# Substitutions in a minibinder against a DUF3052 domain-containing protein

The binder covers a largely nonpolar surface, formed by helices and adjoining loops, on a DUF3052 domain-containing protein from an Anaerolineae bacterium. Alanine, proline and leucine supply much of this surface, with charged and polar residues among them.

Target sequence: MAETTLASKLYLKPGYHAATINAPQSYLPLLGDLPTGTTLADHLNAAPYDFIQLFVHHKADLDTLAPKVMAALKPGGTLWFSYPKKTGAIPTDITRDIGWETVTALGWGGVRQVSIDATWSALQFKPESAVKRKSSQ

Starting design, a helical minibinder of 68 residues: SPAEARLASLLPMMLEMFDEYERRRRRREEAGESPESPEAVADEAFLRNLIRLYAATQRRYARVARSQ

The two are predicted to dock like this:
């Protein structure tokens, strides 16, 4: 019996104002029922968000969109970038370790990875101050 | 330096985001929309976050450039 949902793994919590950007059509069924009181937009136009997940295929798109999603996120909000797995069919130049130079230059560090499905991974980022002791020496 | 170059390229992008905000605000004003509408309130919050992000990026750029 599964006791952990995908929403739970991604820290999508009750009452959140959330957005998923550029998600594949298969994603919403995979999330299933949202936590009580949570709304989920597919755009960044409505108020700052508690939670944003951005799907990207290539580093160029990540570099362009990362500042925009960061500006749309509430201070302390949850930020995920989803990218294709190396073993999947979708071409990508992003890996767990490669492609994040713009995000890290903006002062954010990767803190947790979650598998979405056979095709997509998600990597959570937080401001370096929230990571506290990022060992980048 | 690569980090310096990346930060330098992001600043003009953020200025374009400020310009887009100003265009949205002007359109709402010309349309007679209330500054308290949900859309206007959301854009003010977005602006506040963009100001913080821009300032942090400028500070990080200056720090990286100085360490060169």
């Amino acid at each position: 019996m599964a006791e952990t949902t995908l929403a739970s793994k991604l820290y999508l919590k009750p009452g959140y104002h959330a957005a998923t950007i550029n998600a594949p059509q298969s994603y919403l069924p995979l999330l299933g029922d949202l936590p009580t009181g949570t709304t989920l937009a597919d755009h960044l136009n409505a108020a700052p968000y508690d939670f944003i997940q951005l799907f990207v295929h290539h580093k160029a798109d990540l570099d362009t969109l990362a500042p925009k999603v960061m500006a749309a996120l509430k201070p302390g909000g949850t930020l995920w970038f989803s990218y294709p797995k190396k073993t999947g069919a979708i071409p990508t130049d992003i890996t767990r370790d490669i492609g994040w130079e713009t995000v890290t230059a903006l002062g954010w560090g990767g803190v947790r990875q979650v598998s979405i499905d056979a095709t997509w991974s998600a990597l959570q980022f937080k401001p370096e101050s929230a990571v506290k002791r990022k060992s980048s020496q | 330096s690569p980090a310096e170059a990346r930060l330098a390229s992001l600043l003009p992008m953020m200025l374009e985001m400020f310009d887009e905000y100003e265009r949205r605000r002007r359109r709402r004003e010309e349309a007679g929309e209330s500054p308290e509408s949900p859309e206007a309130v959301a854009d003010e919050a977005f602006l506040r976050n963009l100001i913080r992000l821009y300032a942090a990026t400028q500070r990080r750029y200056a720090r990286v450039a100085r360490s060169q």

The site includes the target's helical stretches D63–A72 and E101–L106, loop residues N45–P48, L73, P75 and G107, and E128. All structures and binding effects described here are computed, so they are plausible estimates and not measurements. The starting design, which has no reliable placement on the target, serves as the first running best. Every substitution is made in the binder.

## L10→S/N49→W/R60→N

This mutant alters L10 in helix 1 and N49 and R60 in helix 2, none of which has a defined partner yet. When these substitutions are introduced, the predicted complex is weaker, and they are dropped. Neither design docks reliably, so contacts cannot explain the difference.

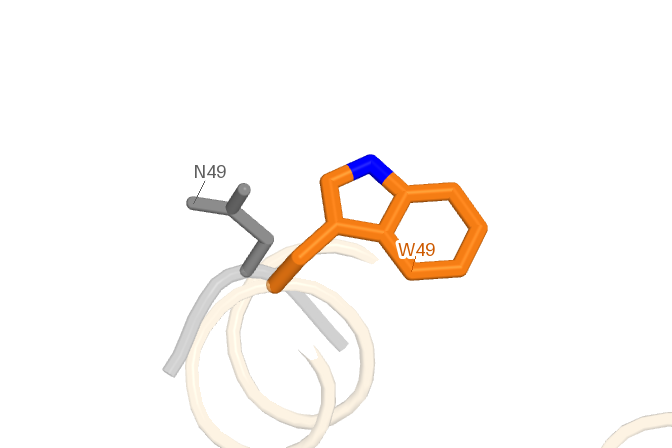
Position 49 for N49→W, with the old binder overlaid on the new pose, the old side chain gray, the new one orange and no target residue (otherwise blue) near enough to draw. Throughout, dashed lines are the polar contacts of just the one model drawn; some don't hold up in repeat predictions, and the text doesn't count them.

## M13→F/A45→L/N49→Q

Three binder residues without assignable contacts are exchanged for larger ones. The triple mutation compromises predicted affinity and is set aside. Its placement is as uncertain as that of the starting design, leaving the cause unknown.

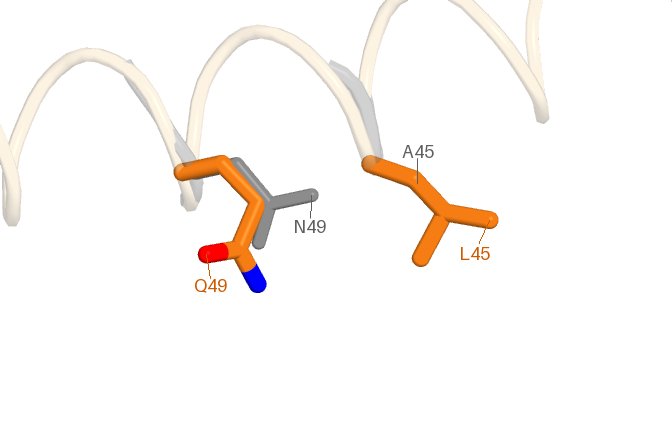
N49→Q and A45→L, with the old binder overlaid on the new pose and no target residue in range.

## A8→L/A56→G

One alanine in each binder helix is replaced, neither having known contacts. The pair, when placed in the running best, favorably shifts predicted binding and is carried forward. The binder now adopts a defined pose, yet neither L8 nor G56 consistently touches the target. The benefit may be indirect, perhaps through the way the helices fit together, and cannot be assigned to either substitution.

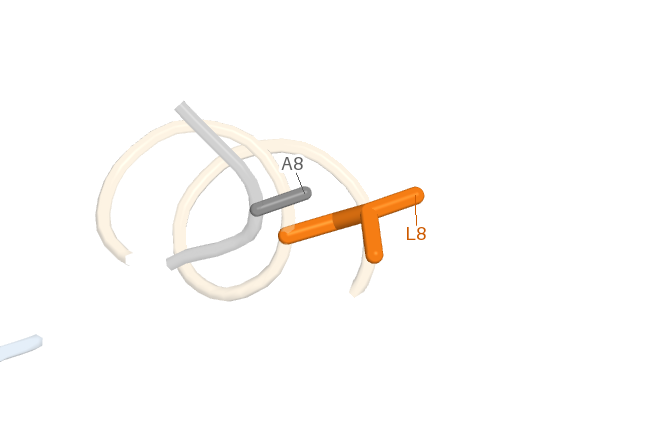
A8→L, with no target residue close enough to show.

## M17→N/L53→V

In the running best, binder M17 rests against target P67 and K68, and binder L53 against target P67 and L106. When both are replaced, the modelled complex is much weaker, and the mutant is discarded. It has no dependable pose. Asparagine is shorter and more polar than methionine, while valine has less reach than leucine and suits helices less well, so either could disrupt the nonpolar fit.

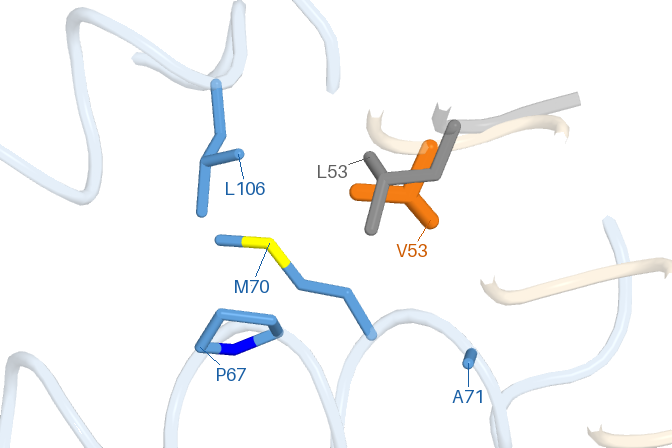
L53→V beside target P67, M70, A71 and L106.

## M13→Q

Binder M13 lies against the ring of target P67. The M13→Q mutation severely compromises predicted affinity and is not adopted here. The binder loses its defined placement. An amide is a poorer partner for proline than a nonpolar methionine, which may matter in this sequence context, although it does not establish a general need for methionine.

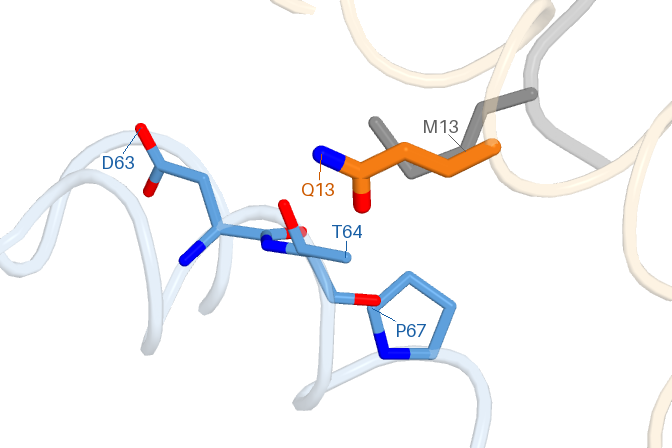
M13→Q overlaid on the earlier pose, near target D63, T64 and P67.

## A42→L/R52→K

Binder A42 sits against target loop residues A46 and A47, while binder R52 only grazes target P75. The two substitutions, when placed in the running best, shift computed binding very unfavorably and are dropped. No trustworthy pose remains. Leucine may be too large for the close approach to the loop, though the change to lysine could also contribute.

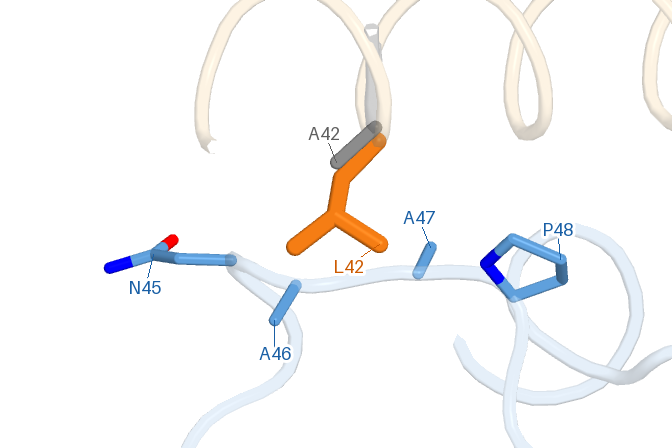
A42→L overlaid on the earlier pose, beside target N45, A46, A47 and P48.

## F18→L

Binder F18, in helix 1, makes no persistent contact with the target. When F18→L is introduced, the predicted complex is far weaker, so phenylalanine stays. The mutant cannot be docked with confidence, which interface contacts do not explain. The ring may help support the binder's own fold.

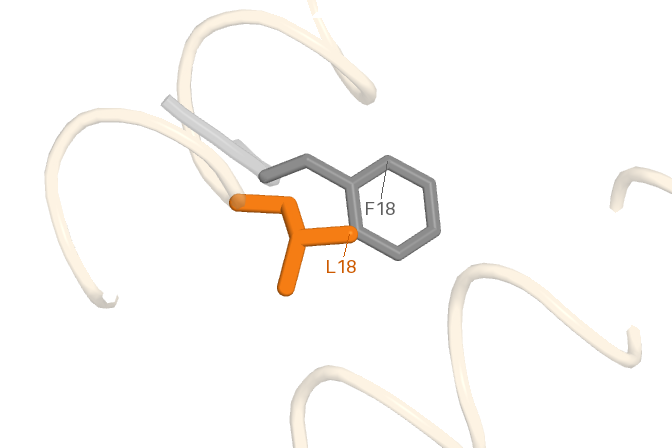
F18→L overlaid on the earlier pose, with no target residue within drawing distance.

## F46→Y/N49→D

Binder F46 covers target K68, A71 and A72. Binder N49 touches target A71 and hydrogen-bonds to the backbone of A71 and L73. The double mutation sharply compromises expected affinity and is discarded. The pose becomes uncertain. Aspartate lacks asparagine's hydrogen-bond donor and would bring a charge close to the backbone, while tyrosine adds a hydroxyl near a mostly nonpolar patch. Either could be responsible.

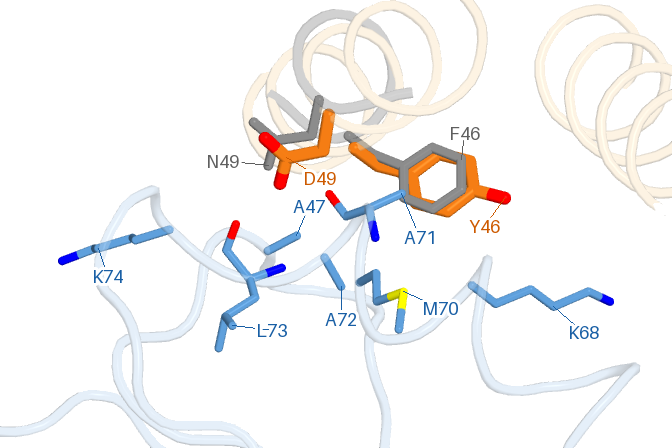
N49→D and F46→Y overlaid on the earlier pose, with target A47, K68 and M70–K74.

## M17→S/N49→I

This mutant replaces binder M17, the partner of target P67 and K68, and binder N49, which bonds to the target backbone. The pair, when placed in the running best, shifts predicted binding strongly for the worse and is not kept. No settled pose emerges. Serine probably offers too little nonpolar surface, and isoleucine's side chain cannot form hydrogen bonds, but these effects are not separated.

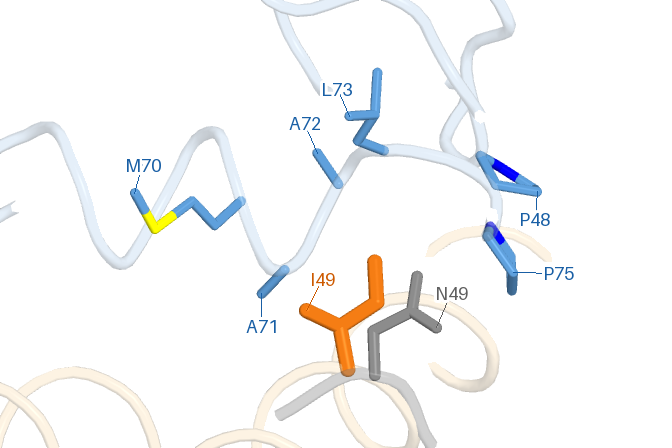
N49→I overlaid on the earlier pose, among target P48, M70–L73 and P75.

## L7→A/E39→D/N49→M

Binder L7 leans on target A105, binder E39 brushes target N45, and binder N49 bonds to the target backbone at A71 and L73. When all three are substituted, the computed complex is much weaker, and the running best stands. The mutant lacks a reliable placement. Methionine cannot reproduce the amide's hydrogen bonds and alanine may fall short of A105, so there is more than one plausible cause.

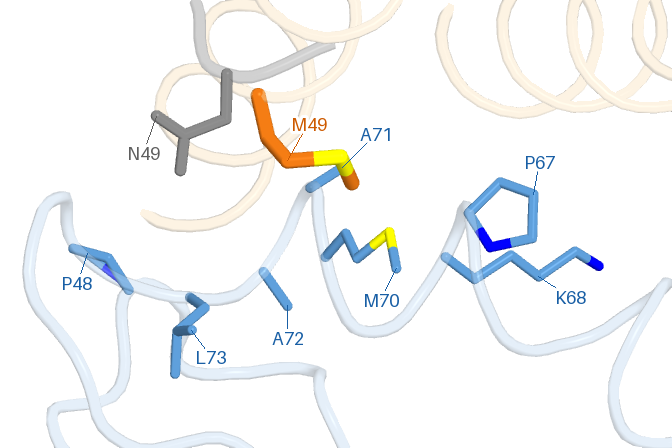
N49→M overlaid on the earlier pose, with target P48, P67, K68 and M70–L73.

## E39→A/L50→I

Both binder residues make only light contact, E39 with target N45 and L50 with target A71. The double mutation greatly compromises predicted affinity and is dropped. The pose is no longer dependable, a larger effect than such marginal contacts explain. Isoleucine's branching near the backbone might disturb helix 2, or the lost charge might matter.

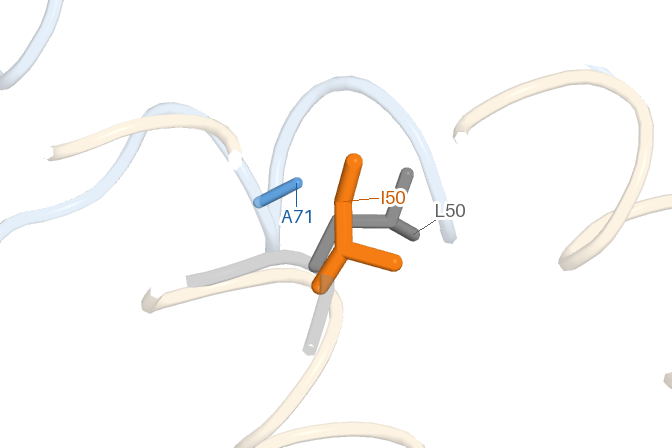
L50→I next to target A71.

## L10→Y

Binder L10 nestles against target A105 and L106. L10→Y, when placed in the running best, shifts modelled binding very unfavorably, so leucine is retained. The mutant docks without confidence. This small nonpolar patch probably suits an aliphatic side chain better than a long, rigid ring ending in a hydroxyl.

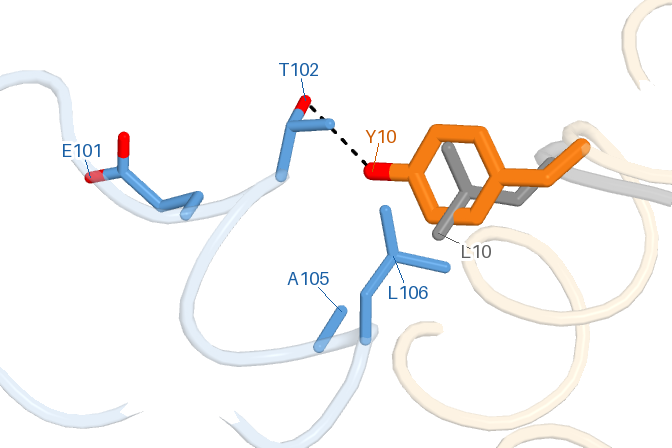
L10→Y beside target E101, T102, A105 and L106.

## N49→A/R60→Q

This mutant replaces binder N49, with its backbone hydrogen bonds, and binder R60, which lies along target L106 and G107. When the pair is introduced, the predicted complex is far weaker, and neither change is kept. The placement is again unresolved. Every mutant lacking N49 fares poorly, suggesting that its amide matters, but each also carries other substitutions, here a shorter, uncharged residue at position 60.

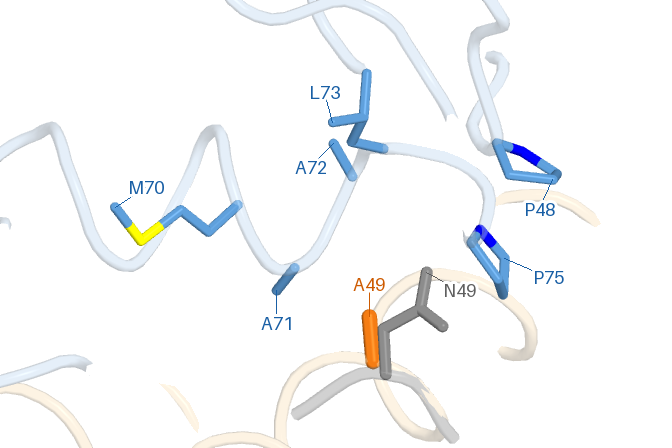
N49→A overlaid on the earlier pose, with target P48, M70–L73 and P75.

## F46→V

The ring of binder F46 spans target K68, A71 and A72. The F46→V mutation boosts predicted affinity and enters the running best. V46 reaches only A71. Elsewhere, binder R60 gains a salt bridge with target E128, and binder L53 loses contact with target P67. The smaller side chain may let the binder settle slightly differently, with the new ion pair offsetting the lost nonpolar contact.

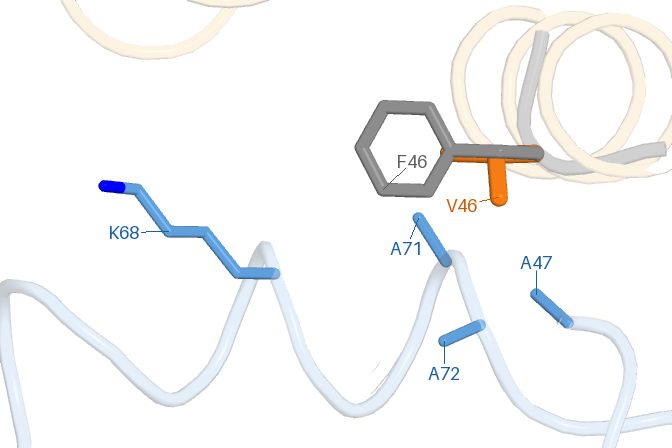
F46→V with target A47, K68, A71 and A72.

## A40→D

Binder A40, in helix 2, has no lasting contact with the target. A40→D, when placed in the running best, shifts expected binding sharply for the worse and is discarded. The defined pose disappears, with no lost contact at this position to account for it. Aspartate may destabilize the helix or repel nearby acidic residues of the binder.

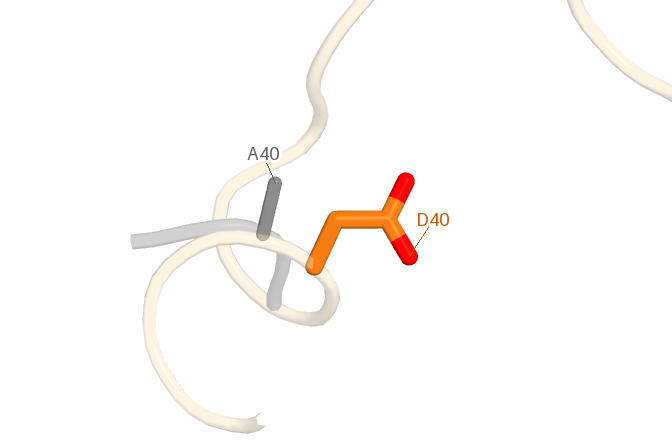
A40→D, with no target residue near enough to appear.

## P12→A/M13→Q/V46→F

Binder P12 does not consistently touch the target, binder M13 lies against target P67, and binder V46 contacts target A71. When the three substitutions are introduced, the predicted complex is much tighter, and the mutant becomes the running best. A12 still makes no stable contact, and Q13 only skims target D63, T64 and P67. The restored F46 covers target A47, K68, A71 and A72, and binder L53 regains target P67.

This design differs from the poorly performing M13→Q single mutant only by P12→A, which isolates a large predicted benefit of alanine when Q13 and F46 are present. Proline lacks the backbone NH needed for helical hydrogen bonding, so its removal probably regularizes helix 1. The separate contributions of Q13 and F46 remain unknown.

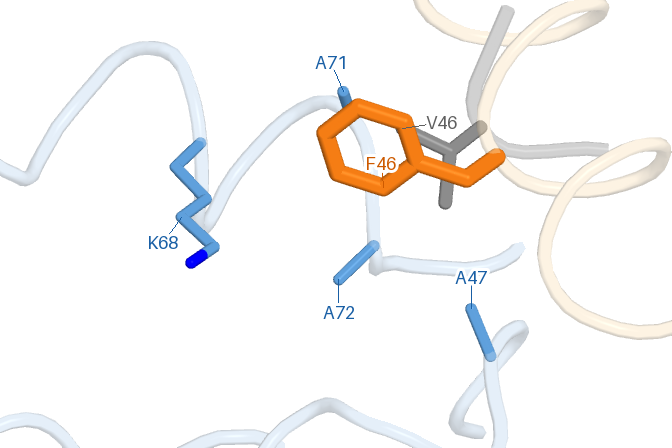
V46→F with target A47, K68, A71 and A72.

## What the target wants from a binder

The best design overall carries A8→L/P12→A/M13→Q/A56→G. It has a confidently modelled interface and is predicted to bind far better than the starting design.

Its sequence is: SPAEARLLSLLAQMLEMFDEYERRRRRREEAGESPESPEAVADEAFLRNLIRLYAGTQRRYARVARSQ

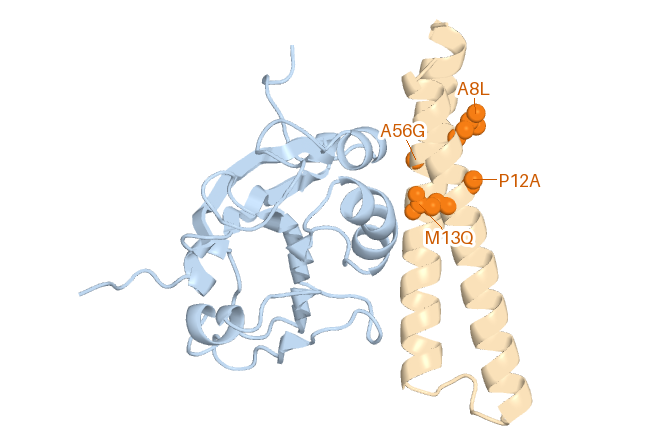
The whole final complex, with the target pale blue, the binder pale orange and side chains that differ from the start as orange spheres.

The predictions favor a mainly nonpolar face spread over both binder helices. In helix 1, L7 meets target A105, L10 meets T102 and L106, M17 meets P67 and K68, and R6 lies along E101 and A105. In helix 2, the small A42 and A45 fit against target A46 and P48, respectively, L50 touches A71, and L53 bridges P67 and L106. Binder position 46 accepts valine or phenylalanine over target A71, with the ring covering more surface.

Two polar interactions complete the modelled interface: binder N49 bonds to the target backbone at A71 and L73, and binder R60 pairs with target E128. These suggest keeping a short neutral amide and a long cationic side chain at those positions.

Away from the interface, the predictions favor the L8/G56 pair, F18 and, at least alongside Q13, alanine over proline at binder position 12. They disfavor tyrosine at 10, leucine at 18, aspartate at 40, and glutamine at 13 while P12 remains. Less certainly, because these changes occur only in combination, they also argue against replacing N49, enlarging A42, or shortening L7, M17 or L53.